Mutating a minibinder against a winged helix-turn-helix regulator

The target is a winged helix-turn-helix transcriptional regulator from Actinomycetes.

Target sequence: MTSETIGANAADSRVLTRVGDFVPRDAWATAGVRCSIEKALDVVGTRSAMVLMREAFSGSRRFDQLVLRTGLSEPVAAKRLKQLVADGLFVQQAYRDSGTRTRLEYVLTERGRALFPVMAALMQWGDELGDGRGAMQLFHADCGEPVTSVLRCAAGHEVTLSETCARQDLPDDQG

Starting binder: MSDYNLTPEERAKARRALAKYFGNSEAVKAIKAELNSRGVDPQAFGDILYEAVDELPDDDDDDR

Predicted structure:
Amino acid sequence: MTSETIGANAADSRVLTRVGDFVPRDAWATAGVRCSIEKALDVVGTRSAMVLMREAFSGSRRFDQLVLRTGLSEPVAAKRLKQLVADGLFVQQAYRDSGTRTRLEYVLTERGRALFPVMAALMQWGDELGDGRGAMQLFHADCGEPVTSVLRCAAGHEVTLSETCARQDLPDDQG
Amino acid sequence: MSDYNLTPEERAKARRALAKYFGNSEAVKAIKAELNSRGVDPQAFGDILYEAVDELPDDDDDDR
């Protein structure tokens, strides 16, 4: 038996392991299921959405701060920010500065803040694509060590790609 | 007292103008400059532009 045939088998550390039956995309539509990655990209699948989220995590709240720190044009920023509010990642709210004037700010919701682990993972991966350096460093406020993105199972084990299994969880056929 | 040193009528006029000329970068810049020259709160332009988005025609907001 050639190593070529044997080397193509079972434990390919470059991919996750599929368990059970996997059906084609047509069967997803019949079962009424949309891909979770596509759902996420409908909300934050543009460069403008993600850089606005990045600046929001950094504390920018006013429209002018968001424009300045993202480099987006004002019409693009306004349009995207309105979409992010409609998708529930921001709320627009009034605040008072030191005077009596009421001003508007754009504040992350709990849903918006829940994107932080995704942004941190994307930053980590992105740092490796360029010269290995990023402009922003994340570190733990208490111990000072760098923050890194890892996968953990429900029992607390750190898992790699090759240790990860996937199965399809489609609704049962009622027919 | 009106927000941003604008009356409600002046704010609505600015919003309609920004919606009408939304895709014309020179017109949008001119509206911004006019508001600034009147001593209007610098944040007013961005907040009114945000409101003007609601008056645009429907389009696909995904830029992919």

All structures here are computer models of the binder with its target, so the binding outcomes are predictions rather than measurements.

1. Q: In the starting binder, our first working design, Y50 of helix 3 lies against the target's L81, K82, Q92 and Y106. Would Y50M make the binder better? A: Probably not; the prediction is worse. Methionine keeps L81, K82 and Y106 and reaches F63 and A78, but loses Q92, while the binder's Q43 lets go of target R62. A flexible chain may fill this partly polar patch less well than a broad ring with a hydroxyl. Y50 stays.

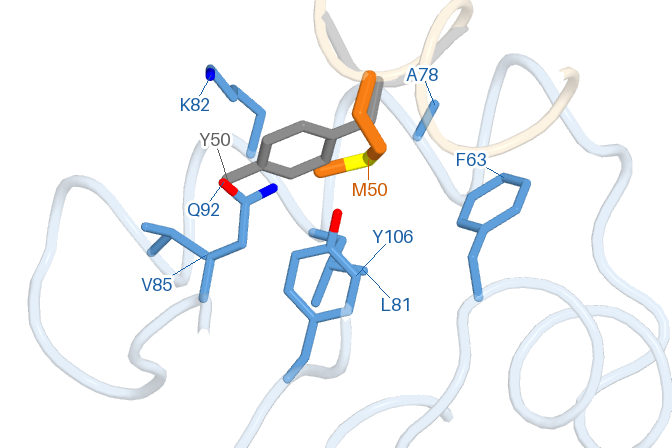
Y50M beside target F63, A78, L81, K82, Q92 and Y106, with the old side chain gray, the new one orange and target residues blue. These views use one predicted model apiece and draw its polar contacts as dashes; the discussion ignores those that don't recur across predictions.

2. Q: The binder's loop residue D41 forms a salt bridge with target R103. Is binding predicted to improve with D41N? A: No, to weaken. Asparagine only grazes target R101, and binder Q43 again parts from R62. Since the two side chains are similar in shape, the missing negative charge is the likely cause. We keep D41.

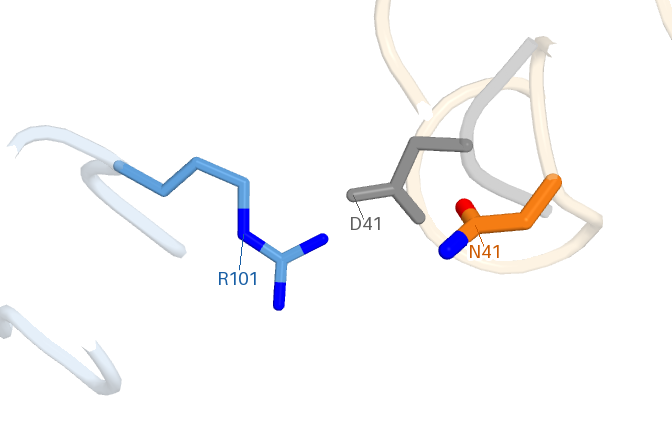
D41N near target R101, with the old binder laid onto the new pose.

3. Q: D47, in the binder's helix 3, rests on target L104. Can you say whether the modelled binder attaches better after D47V? A: It attaches less well in the model. Valine still touches L104, and binder D41 gains contact with R101, but Q43 loses R62. A leucine neighbor evidently need not call for a hydrophobic partner: this spot may prefer a polar group, and branched valine also suits helices poorly. The mutation is dropped.

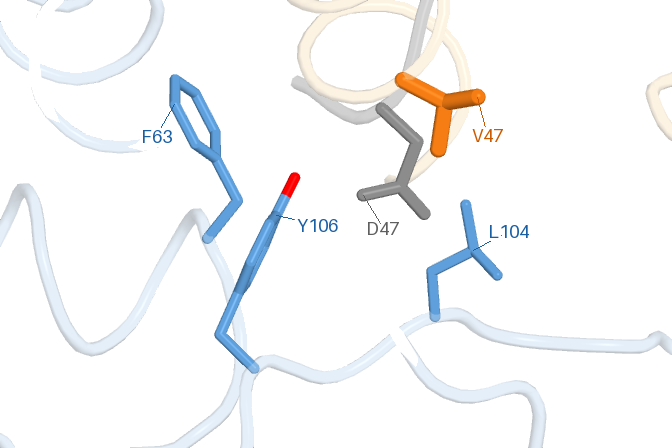
D47V with target F63, L104 and Y106.

4. Q: Y4, in the binder's opening loop, only brushes the target from R101 to L104. Is the Y4F mutant expected to bind worse? A: No, about equally. Phenylalanine settles against target R101, but neither that contact nor the lost hydroxyl seems to count for much. The working design is unchanged.

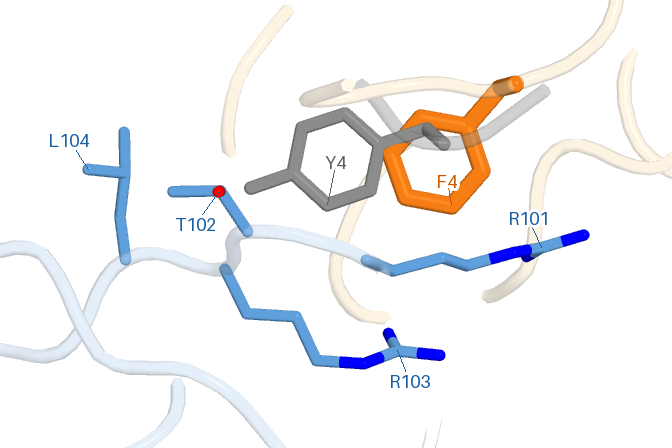
Y4F alongside target R101, T102, R103 and L104.

5. Q: The binder ends in R64, which makes only glancing contact with target L41, G45 and T46. What is the expected affinity change for R64Y? A: None to speak of. The tyrosine finds no lasting partner, although binder D3, at the other end of the chain, now touches target R101. The tip of the tail probably contributes little with either side chain, and R64 remains.

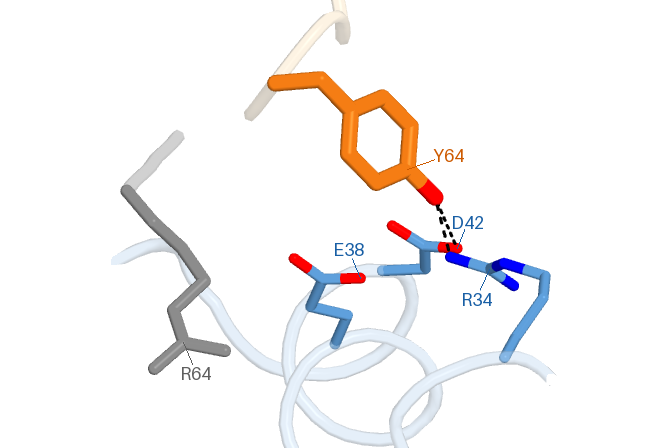
R64Y with target R34, E38 and D42, the old binder laid onto the new pose.

6. Q: E51 sits in the binder's helix 3 and has no stable contact with the target. Would E51N be an improvement? A: Probably not; it looks far worse, and the model can no longer place the binder reliably. The contacts do not explain this. Asparagine is a poorer helix former than glutamate and removes a negative charge, so an effect on the helix or on longer-range attraction is possible. E51 stays.

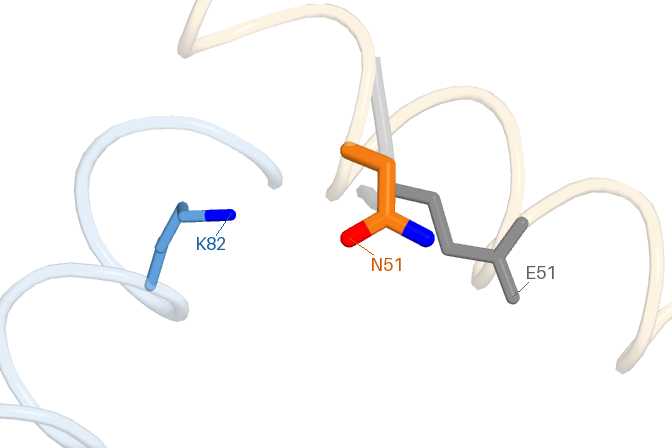
E51N and target K82.

7. Q: Return to the binder's Y50, nestled among target L81, K82, Q92 and Y106. Does the model favor binding with Y50E? A: No, predicted binding is much worse. No trustworthy arrangement of the complex emerges, so we cannot read off new contacts. Pairing with K82 might seem plausible, but a carboxylate would replace the ring's broad surface with a charge beside L81 and Y106. That probably costs more than methionine did, and we keep the tyrosine.

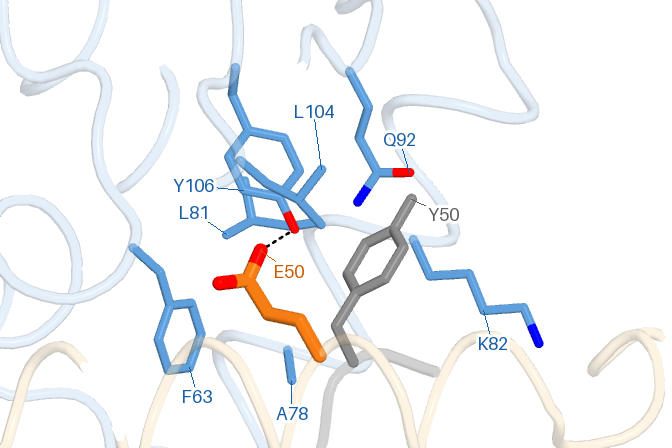
Y50E among target F63, A78, L81, K82, Q92, L104 and Y106.

8. Q: D3, in the binder's opening loop, just reaches target T102. Would you expect the binder to hold on better after D3V? A: No, the prediction is about as before. Valine merely skims target R101 and T102. With so little contact, the choice between charged and hydrophobic seems unimportant here, and the mutation is set aside.

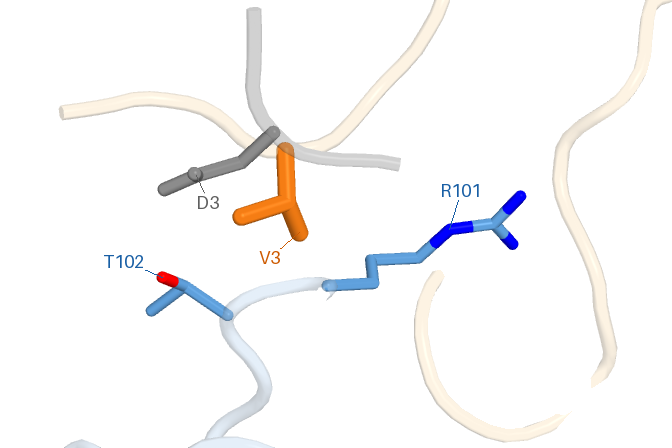
D3V next to target R101 and T102.

9. Q: F22, in a binder loop, leans on P75 in a target helix. Is the F22W mutant predicted to bind worse? A: No, better. Tryptophan rests on the same proline, and its larger ring may cover it more fully. Elsewhere, binder D3 gains a hydrogen bond to target R103 that involves the backbone, and Q43 trades its hydrogen bond with R62 for one to the backbone of F63. Binder D41 also moves near the like-charged target D97. The benefit may therefore be partly indirect. F22W enters the working design.

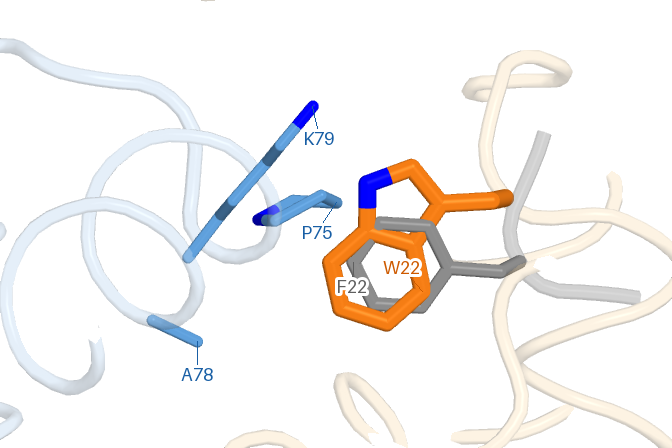
F22W with target P75, A78 and K79.

10. Q: In this new working design, binder D47 both touches target L104 and hydrogen-bonds to its backbone. What affinity change should we expect from D47E? A: A predicted increase. Glutamate keeps both interactions. Binder D41 is no longer close to target D97, although the D3 hydrogen bond to R103 and the packing of Q43 on F63 disappear. The longer side chain may reach the target strand more comfortably while keeping the carboxylate that valine lacked, and glutamate also suits a helix better. We carry F22W+D47E forward.

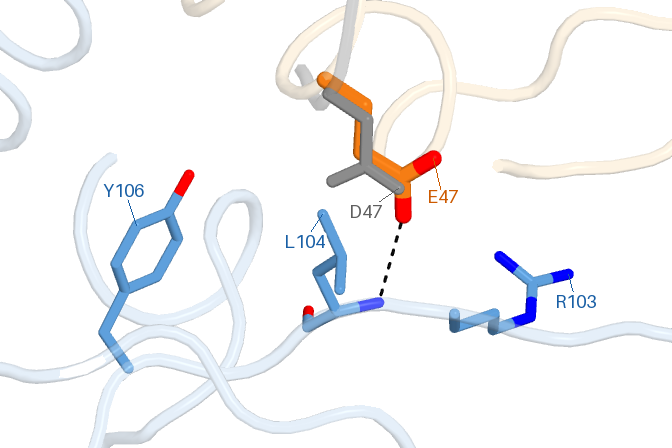
D47E beside target R103, L104 and Y106.

11. Q: Binder Y50 now contacts target L81, K82, V85, Q92 and Y106, with a backbone hydrogen bond linking it to K82. Would Y50K help? A: Probably not; the prediction is far worse, with no dependable placement of the binder. Lysine would bring a positive charge close to target K82, but glutamate did very badly too, so repulsion is unlikely to be the whole story. Together with methionine, these mutants suggest that the patch prefers an aromatic ring and tolerates charge poorly. Y50 is retained.

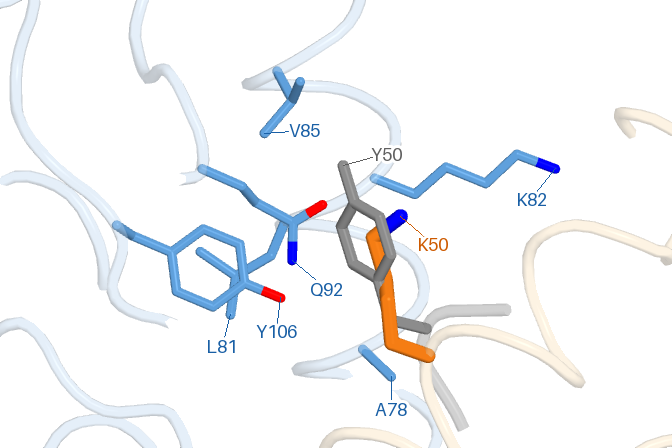
Y50K among target A78, L81, K82, V85, Q92 and Y106.

12. Q: Binder E47 lies on target L104 and hydrogen-bonds to its backbone. Is the binder expected to bind better with E47Y? A: No, much worse. Tyrosine still touches L104, but the hydrogen bond is gone. As with valine, contact alone seems a poor substitute for a carboxylate, and the bulky ring may also be hard to accommodate. E47 stays.

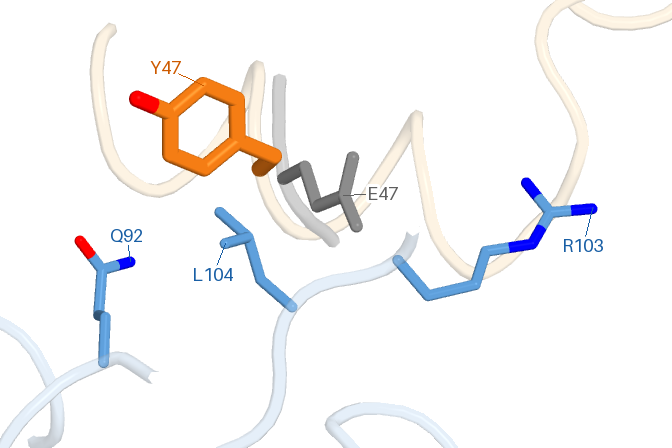
E47Y with target Q92, R103 and L104.

13. Q: Q43, in the binder's helix 3, hydrogen-bonds to the backbone of target F63, D64 and L104 and lies against R103. Can you tell whether the modelled binder attaches better after Q43N? A: Yes, it is predicted to attach better. Asparagine gives up L104 and R103 but keeps the backbone bonds to F63 and D64, and it now also packs against D64 and bonds to its side chain. Binder A44 comes to rest on R103, and binder D3 forms a salt bridge with that arginine. The shorter amide may allow a closer fit, enough to outweigh Y50 leaving target L81 and D41 approaching target D97 again. The working design becomes F22W+Q43N+D47E.

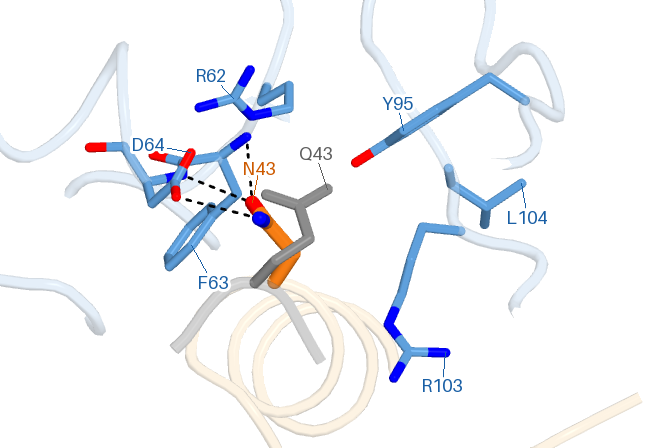
Q43N with target R62, F63, D64, Y95, R103 and L104.

14. Q: Binder E47 still packs against target L104 and bonds to its backbone. Is the E47A mutant expected to bind worse? A: Yes, far worse, and the model finds no convincing way to dock it. Alanine is small and favors helices, so neither bulk nor helix preference can explain all the setbacks at this position. What valine, tyrosine and alanine all lack is the carboxylate, which is probably the key feature. We keep E47.

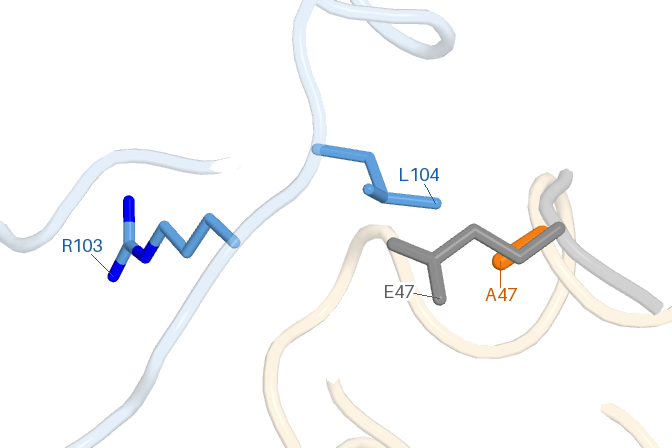
E47A near target R103 and L104.

15. Q: D60, in the binder's acidic tail, has only a light contact with target K79. What does the model predict for affinity with D60V? A: No real change. A hydrogen bond to K79 appears, but it involves the backbone and brings no evident benefit. The side chain at this position seems to matter little, so D60 remains.

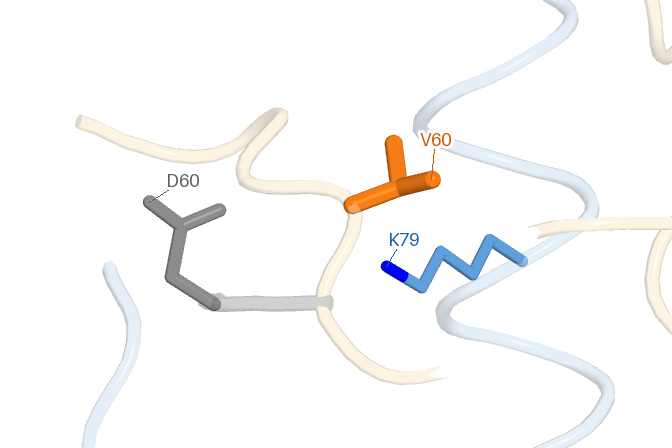
D60V and target K79, with the old binder laid onto the new pose.

16. Q: Its neighbor in the binder, D59, forms a salt bridge with target K79. Would D59Q make the binder better? A: Probably not; the prediction looks unchanged. Glutamine only grazes K79, so the salt bridge is lost at no apparent cost. A charge pair on a loop that is probably mobile and exposed to water may be worth little. The working design stands.

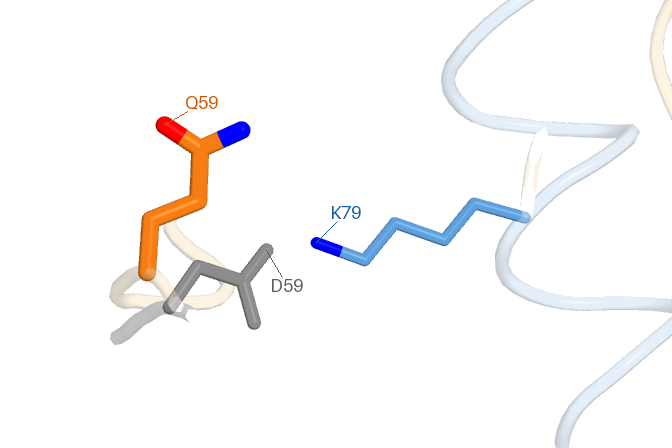
D59Q beside target K79.

17. Q: Take the same salt bridge between binder D59 and target K79. Is binding predicted to be better with D59H? A: No, about the same. Histidine makes no persistent contact with the target, and binder D61 also loses its salt bridge with target R80. This supports the inference that individual charge pairs in this stretch of the tail are dispensable. D59 stays.

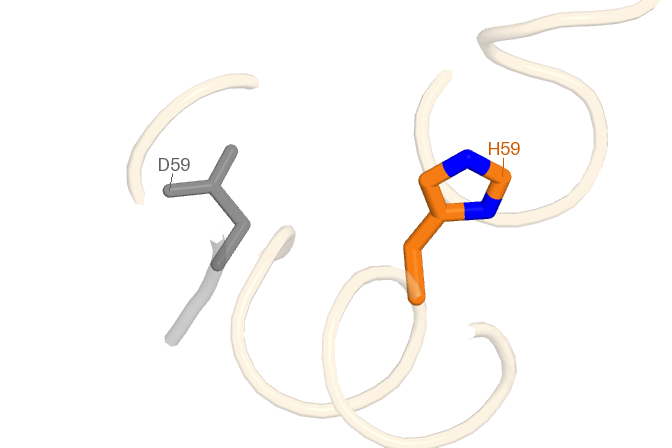
D59H, with the old binder laid onto the new pose and no target residue close enough to be drawn.

The best design overall is F22W+Q43N+D47E. It is predicted to bind far better than the starting binder, and its interface is modelled with confidence.

Final binder: MSDYNLTPEERAKARRALAKYWGNSEAVKAIKAELNSRGVDPNAFGEILYEAVDELPDDDDDDR

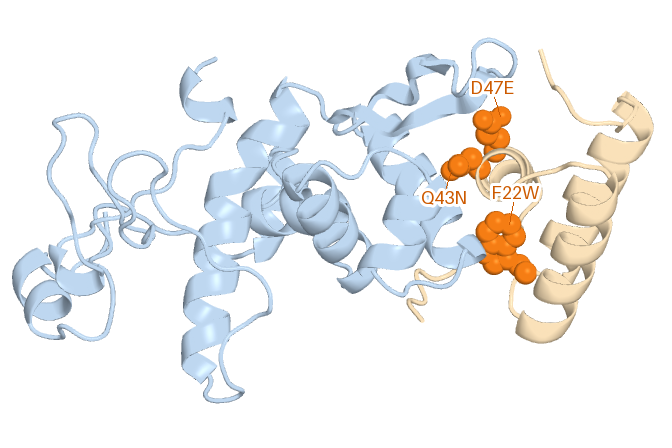
The whole final complex, with the target pale blue, the binder pale orange and the side chains that differ from the start as orange spheres.

So what does this target want from a binder? The predictions favor an interface built around the binder's helix 3. Position 43 does better with asparagine than glutamine, bonding to target F63 and D64. Position 47 calls for a carboxylate at the backbone of target L104, preferably glutamate. Position 50 does best with tyrosine against target K82, V85, Q92 and Y106. Outside that helix, the predictions favor tryptophan at 22, over target P75, and aspartate at 41, paired with target R101 and R103.

In the final model, binder F45, L49 and V53 also line the target helix from E74 to K82, while binder K32, D54 and D63 pair with target E74, K82 and R80, respectively. These binder positions were never mutated, so their importance is untested.

The predictions argue against methionine and especially a charge at 50, against valine, tyrosine or alanine at 47, and against asparagine at 41. They also favor keeping E51, even though it has no steady partner on the target. The mutations tried at the binder's ends, at 3, 4, 59, 60 and 64, make little predicted difference, even when they add a contact or break a salt bridge.